Changing a minibinder against a Roadblock/LC7 protein

The target was a Roadblock/LC7 domain-containing protein from Neptunomonas.

Target sequence: MSQLLKKLERMSGAKMSAIVMSGRPVVSTFNAEQQRLLELSKTTCEQLLTDSEQLHIVTVEDEETASFDEVHMQVNSDYVFGLRLNQRALFISIADSRSDLLKTQKTLRSARRVLNKFVDSVIAQRKSS

Starting binder sequence: MKNYILKVIGYDKKGEALIEHDLTNGIFTVSPKVKKIRGDPEEMMKRAKALLEPIAEELEALQ

Here is the predicted structure of the unmutated complex.
């Protein structure tokens, strides 16, 4: 549902975003000229998250692993954010670098629950068809 | 690719950063809480830089 993405974009300062499931965008605000950027962002985020699973971090508090659910890319004046969701879905967001990057990151990270509800609802609908 | 850099961050249960690659200055930061890392973070950093180049080119082309 693109209204969810539009609301998150307004709150975070993002210019475009998408939710990808099974390698395909199920909802997106990327336009026709931005489809290659979406594909590159998807592939890169998925590869980085997969590579990060090979890193195991042990802390003095006996934690066995870190969570690598997030990818942050800064490219020129753009910020690309990737977030792993339920069912191996991927949320991608592209924003201008702004003076309040912490607010952007906090807003995008806080959206995990809402984004997961969307993913779960898509899965439920597919099972009913 | 210019002077722009990927940040890849590993977090603890509290959401606090444990490791961070900051390619702007070629810095790999490890929290004092980290005792051991299994894997190859420098190889991961090299791959991240290579993956970033096509994105940078596409963003420039779209301007």
């Amino acid at each position: 549902m693109s209204q969810l993405l539009k609301k998150l974009e307004r709150m975070s300062g993002a210019k475009m975003s998408a939710i990808v499931m099974s390698g395909r965008p199920v909802v997106s605000t990327f336009n026709a000229e931005q489809q290659r950027l979406l594909e590159l962002s998807k592939t890169t985020c998925e590869q980085l998250l997969t590579d990060s699973e090979q890193l195991h971090i042990v802390t003095v508090e006996d934690e066995e692993t870190a969570s690598f659910d997030e990818v942050h890319m800064q490219v020129n004046s753009d910020y690309v954010f990737g977030l792993r969701l339920n069912q191996r879905a991927l949320f991608i967001s592209i924003a201008d670098s702004r003076s309040d990057l912490l607010k952007t990151q906090k807003t995008l990270r806080s959206a995990r629950r809402v984004l997961n509800k969307f993913v779960d609802s898509v899965i439920a609908q597919r099972k009913s068809s | 690719m210019k002077n722009y850099i990927l940040k890849v961050i590993g977090y603890d249960k509290k959401g606090e950063a444990l490791i961070e690659h900051d390619l702007t200055n070629g810095i790999f930061t490890v929290s004092p809480k980290v005792k051991k890392i299994r894997g190859d973070p420098e190889e991961m950093m090299k791959r991240a830089k290579a993956l970033l180049e096509p994105i940078a080119e596409e963003l420039e082309a779209l301007q």

Every structure and binding change described here was predicted by computation, and none was measured.

The first trial was L6Y/K35M. Binder L6 lay against target L48 and M73, while K35 touched target T59 and made a backbone hydrogen bond with V58. The predicted effect was negative. Y6 found no steady partner, M35 rested on target I57, and the binder shifted, losing backbone bonds to target Q74, H72 and S67. Tyrosine may have been too bulky for that edge of the sheet.

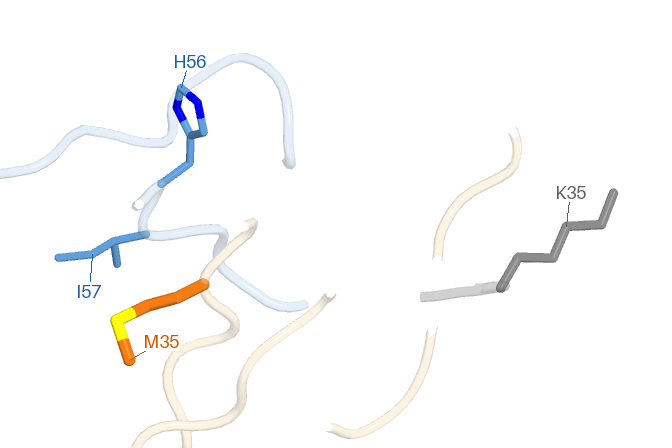
K35M near target H56 and I57, with the old binder laid onto the new pose, the old side chain gray, the new one orange and target residues blue. Dashes in these pictures mark polar contacts in a single prediction; the discussion ignores those that don't recur across predictions.

Trial 2 made K13A/E58D. Binder K13 had no steady contact, whereas E58 lay along target R36, L37 and L40 and formed a salt bridge with R36. The pair was predicted to be strongly deleterious. A13 grazed target E64, and D58 grazed L40 without the bridge. That loss may have contributed, but the shorter acid could not be blamed alone.

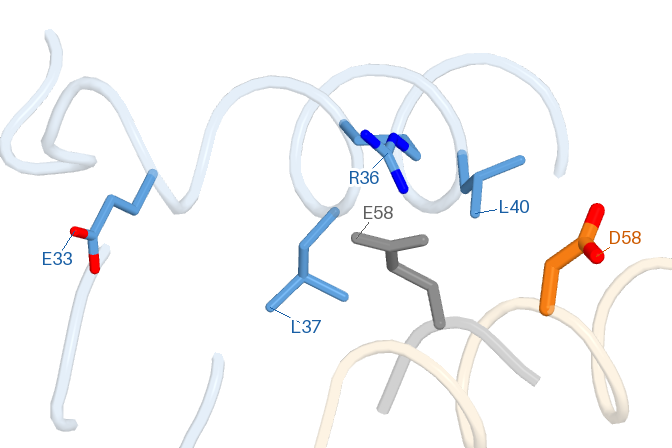
E58D beside target E33, R36, L37 and L40.

Next came I19E/I55Y/A56L. Binder I19 touched target I57 and F68, I55 sat on L40, T44 and M73, and A56 brushed V75 and N76. This was computed to be unfavorable. Y55 added a hydrogen bond to target S41, L56 reached V75, and E19 bonded to the I57 backbone. Placing a charge among greasy side chains may have cost more than these contacts returned.

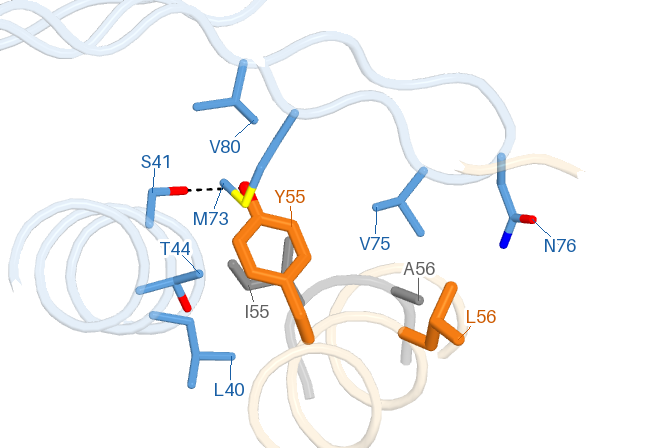
I55Y and A56L with target L40, S41, T44, M73, V75, N76 and V80.

Trial 4 was Y11W/K33N. Binder Y11 hydrogen-bonded to target E70 and, backbone to backbone, to S67; K33 paired with the backbone of target V60. The predicted effect was strongly positive, and this became the baseline. W11 kept only the S67 bond, and N33 just skimmed target V58 and T59. Elsewhere, binder N3 gained a bond to target N76, but the contacts did not readily explain so large a gain.

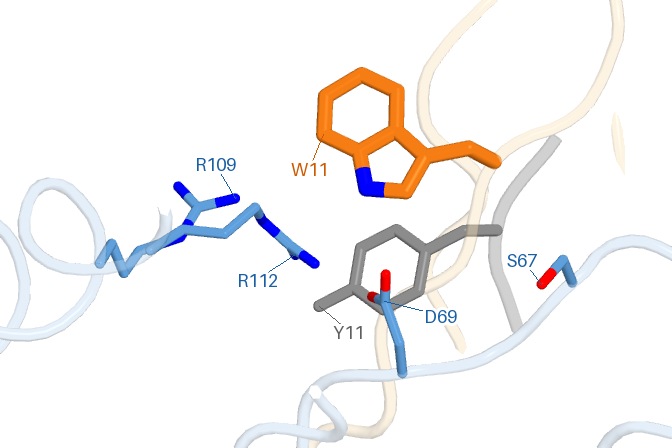
Y11W near target S67, D69, R109 and R112, with the old binder superposed on the new pose.

In trial 5, N3P/L6F, binder N3 had been touching target Q74 and bonding to N76, and L6 had been resting on L48. The result was computed to be very unfavorable. Neither new residue held a steady contact. Proline has no backbone NH to donate, and a ring at position 6 had again failed to settle, so either could have loosened the strand.

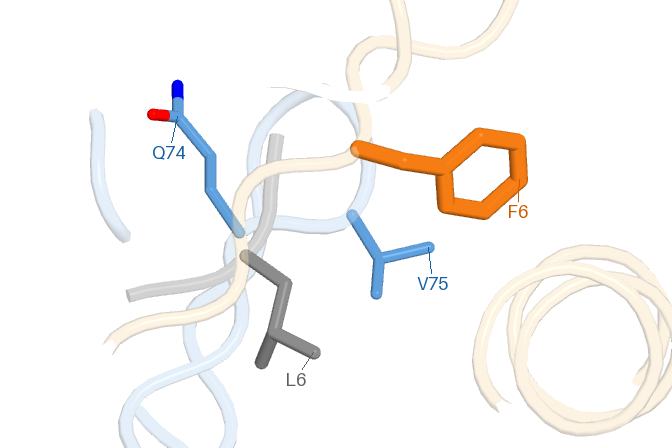
L6F near target Q74 and V75, with the old binder overlaid on the new pose.

Trial 6 combined R38I/P54V/L62Y. Binder R38 bonded to the backbone of target L55 and touched I57, P54 met L40, and L62 covered E33, Q34 and L37. These changes were predicted to be strongly deleterious. I38 moved to target H56, V54 stayed on L40, and Y62 bonded to the E33 backbone but left L37. Giving up hydrophobic contact at separate sites was a possible cause.

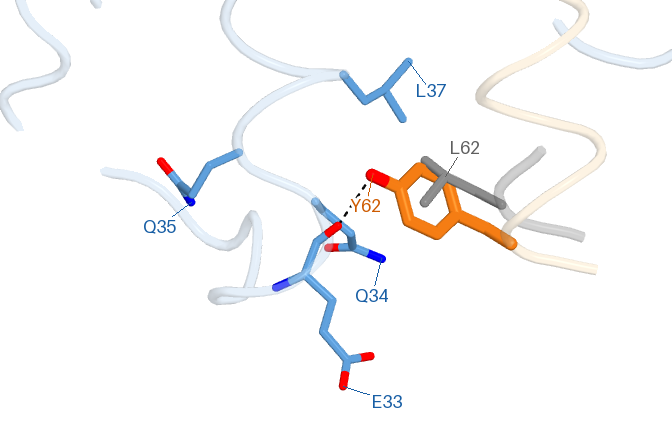
L62Y with target E33, Q34, Q35 and L37.

Trial 7 tested K35R/I37L/E58D. Binder K35 now bonded to the backbone of target I57 and touched V60, I37 brushed L55 and H56, and E58 bridged to R36. The set was predicted to be neutral, and the baseline stayed. R35 lay on target V58, L37 of the binder grazed target L55, and D58 kept the salt bridge. Aspartate could evidently reach, so it was not necessarily the culprit in trial 2.

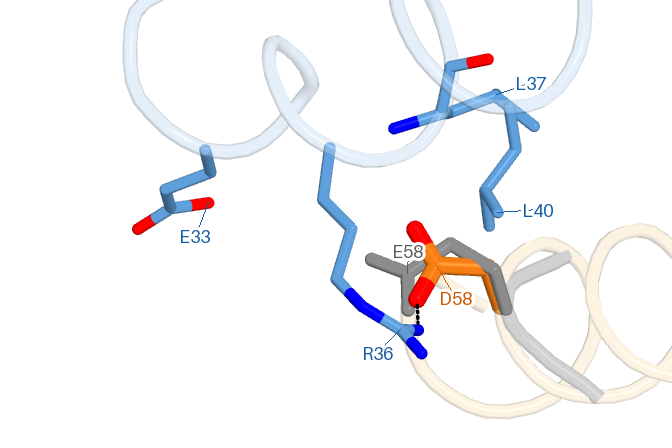
E58D among target E33, R36, L37 and L40.

Trial 8 brought G10L/W11F/L59F. Binder G10 hardly touched target S67, F68 and D69, W11 bonded to the S67 backbone, and L59 lay on L37, V75 and D78. The predicted effect was positive, giving a new baseline. L10 nestled among target L48, L49, S52, F68 and V71, and F59 extended to V80 and I94. The pose shifted, with F11 now pairing with the backbone of target D69 and E70. Better filling of hydrophobic space probably helped, though no change was tested alone.

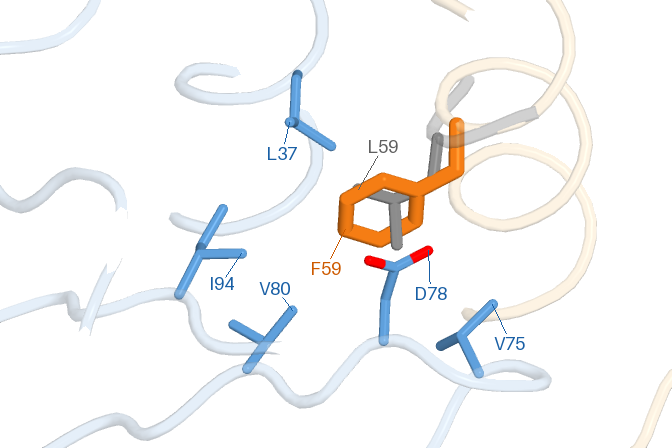
L59F with target L37, V75, D78, V80 and I94.

Then came L10I/H21M/P54N. Binder L10 occupied the patch around target F68 and V71, H21 had no steady partner, and P54 touched L40. This was computed to be favorable and was carried forward. I10 held target S52, F68 and V71, M21 grazed L48, and N54 remained on L40. Isoleucine suits a strand, and removing proline can relax a helix, so the gain may have come partly from the binder's own fold.

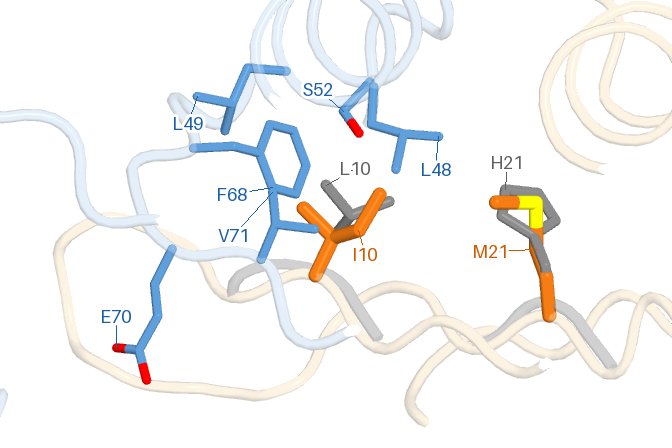
L10I and H21M with target L48, L49, S52, F68, E70 and V71.

Trial 10 was F28V/M44N/A56D. Binder F28 and M44 both leaned on target L55, M44 also met D51 and S52, and A56 brushed V75 and N76. The predicted effect was strongly negative. V28 and D56 had no steady contacts, and N44 scarcely reached target L55. Stripping the hydrophobic cover from that leucine was a likely cost.

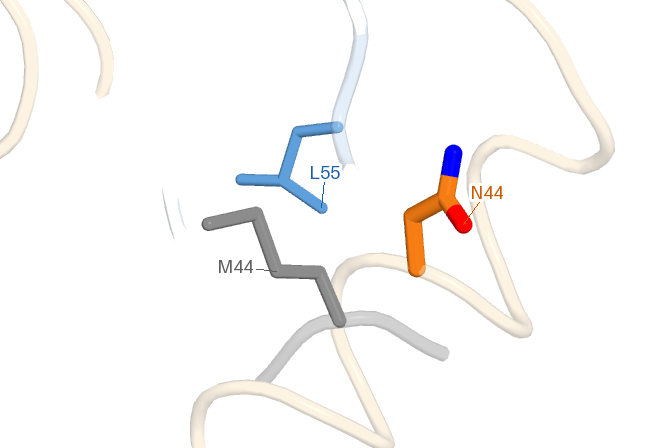
M44N near target L55, with the old binder laid onto the new pose.

Trial 11 made K7D/P41M/E58D. Binder K7 paired with the backbone of target Q74, P41 touched L55, and E58 bridged to R36. Together the changes were predicted to be neutral. D7 kept the backbone bond, D58 kept the bridge, and M41 only grazed target L55. Position 7 seemed to work through its backbone, which would explain why it tolerated a reversed charge.

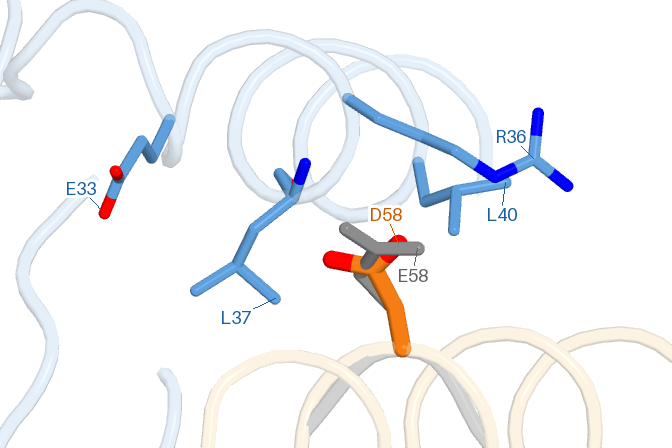
E58D alongside target E33, R36, L37 and L40.

In trial 12, K7Q/I10T/L18D, binder K7 started out paired with target Q74, I10 on S52, F68 and V71, and L18 on T59 and F68. The combination was computed to be highly unfavorable. The pose shifted: Q7 paired with target H72, T10 moved toward I57 and S67 while keeping F68, and D18 barely reached T59. Polar side chains probably suited the greasy surroundings of target F68 poorly.

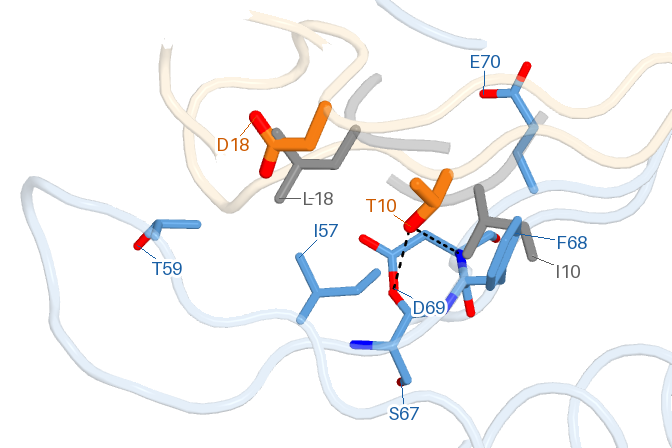
I10T and L18D near target I57, T59, S67, F68, D69 and E70, with the old binder superposed on the new pose.

Trial 13 was L51A/I55E/F59V. Binder L51 touched target T44 and Q47, I55 lay on L40, T44, M73 and V75, and F59 reached from L37 to I94. The predicted effect was negligible. A51 kept only target T44 and V59 only D78, while E55 hydrogen-bonded to S41 and met L37. That bond may have offset the lost packing, but the tolerance also cast doubt on how much F59 had contributed.

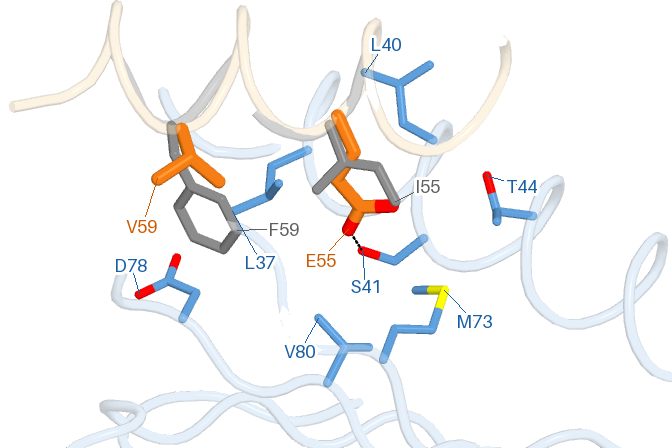
I55E and F59V with target L37, L40, S41, T44, M73, D78 and V80.

Trial 14 tried I19D/A56L. Binder I19 sat among target S52, L55, I57 and F68, and A56 skimmed V75 and N76. This was predicted to be deleterious. D19 left the hydrophobic residues to bond with target S52 and H56, and L56 rested on V75. As in trial 3, an acid at position 19 was the likely liability, although A56L was present both times.

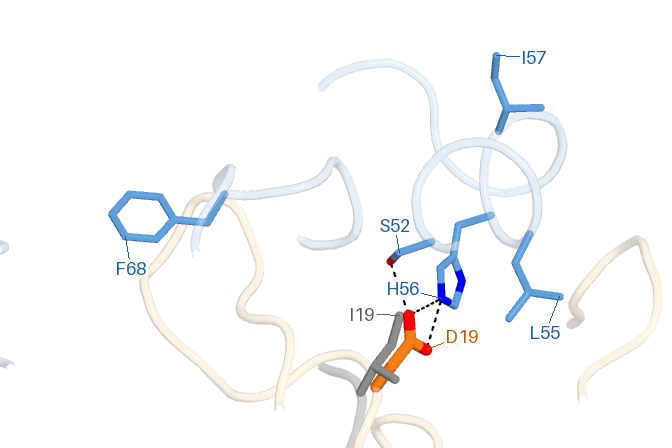
I19D with target S52, L55, H56, I57 and F68.

Trial 15 introduced K7I/I9M/L52V. Binder K7 and I9 paired with the backbone of target Q74 and H72, and L52 touched M73 and V75. The computed outcome was essentially unchanged. Both backbone bonds survived, and V52 made only light contact. Strand pairing apparently mattered more here than side-chain identity.

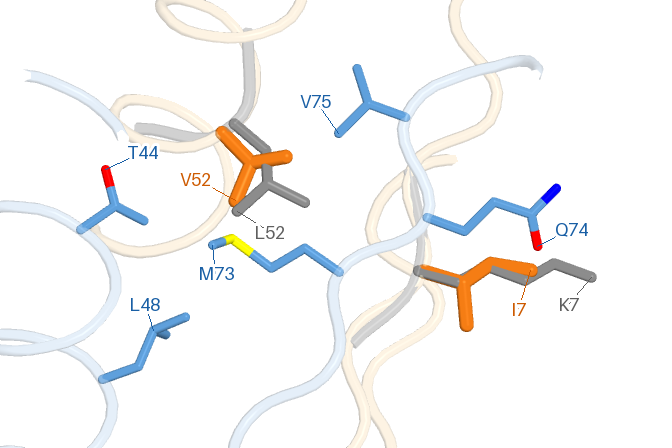
L52V and K7I with target T44, L48, M73, Q74 and V75.

Trial 16 was L6V/R47Q. Binder L6 lay on target V75, and R47 formed a salt bridge with D51. The pair was predicted to be neutral. V6 grazed target Q74, and the new glutamine only brushed D51, suggesting that this bridge contributed little.

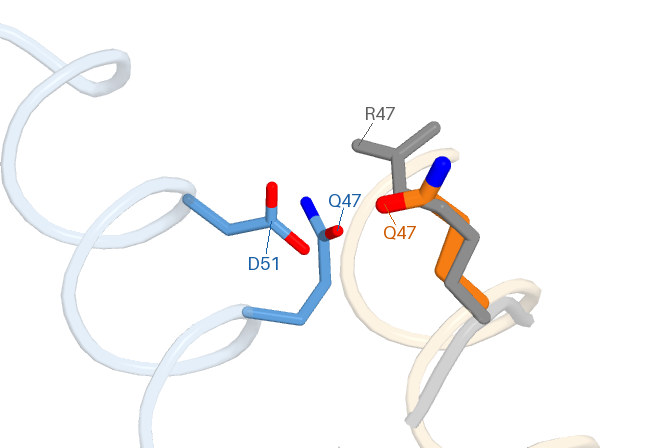
R47Q beside target Q47 and D51.

The best design came from trial 9. It carried G10I/Y11F/H21M/K33N/P54N/L59F, and its predicted improvement over the start was large.

Final binder sequence: MKNYILKVIIFDKKGEALIEMDLTNGIFTVSPNVKKIRGDPEEMMKRAKALLENIAEEFEALQ

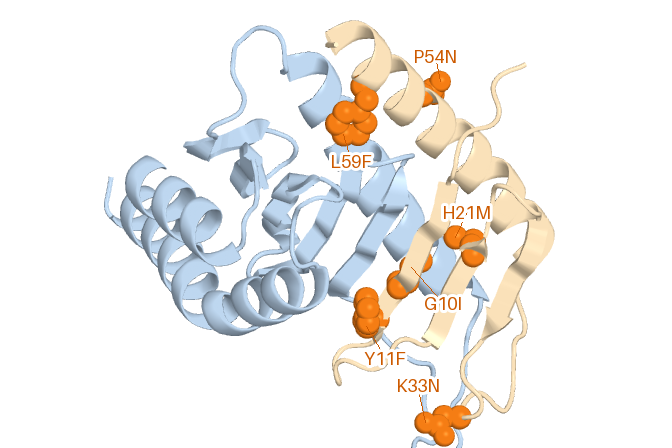
The final complex, with the target pale blue, the binder pale orange and the side chains that differ from the start as orange spheres.

The predictions favored a binder whose first strand paired with the target backbone from D69 to N76, and whose loop at positions 33 to 39 paired with target L55, V58 and V60. Side chains could vary at binder positions 7 and 9, but designs with a ring at 6 fared worse. The preferred core was hydrophobic: isoleucine or leucine at 10 and aliphatic residues at 18 and 19 around target F68, with F28 and M44 covering target L55. Polar or smaller replacements there appeared in poorer designs, always alongside other changes, and seemed best avoided. The best designs also had an aromatic residue at 11. The binder helix facing target L37, L40 and T44 was more forgiving at 51, 52, 55 and 59, and either acid at 58 could bridge to target R36. Overall, the predictions favored preserving backbone pairing and hydrophobic cover over trading them for new polar contacts.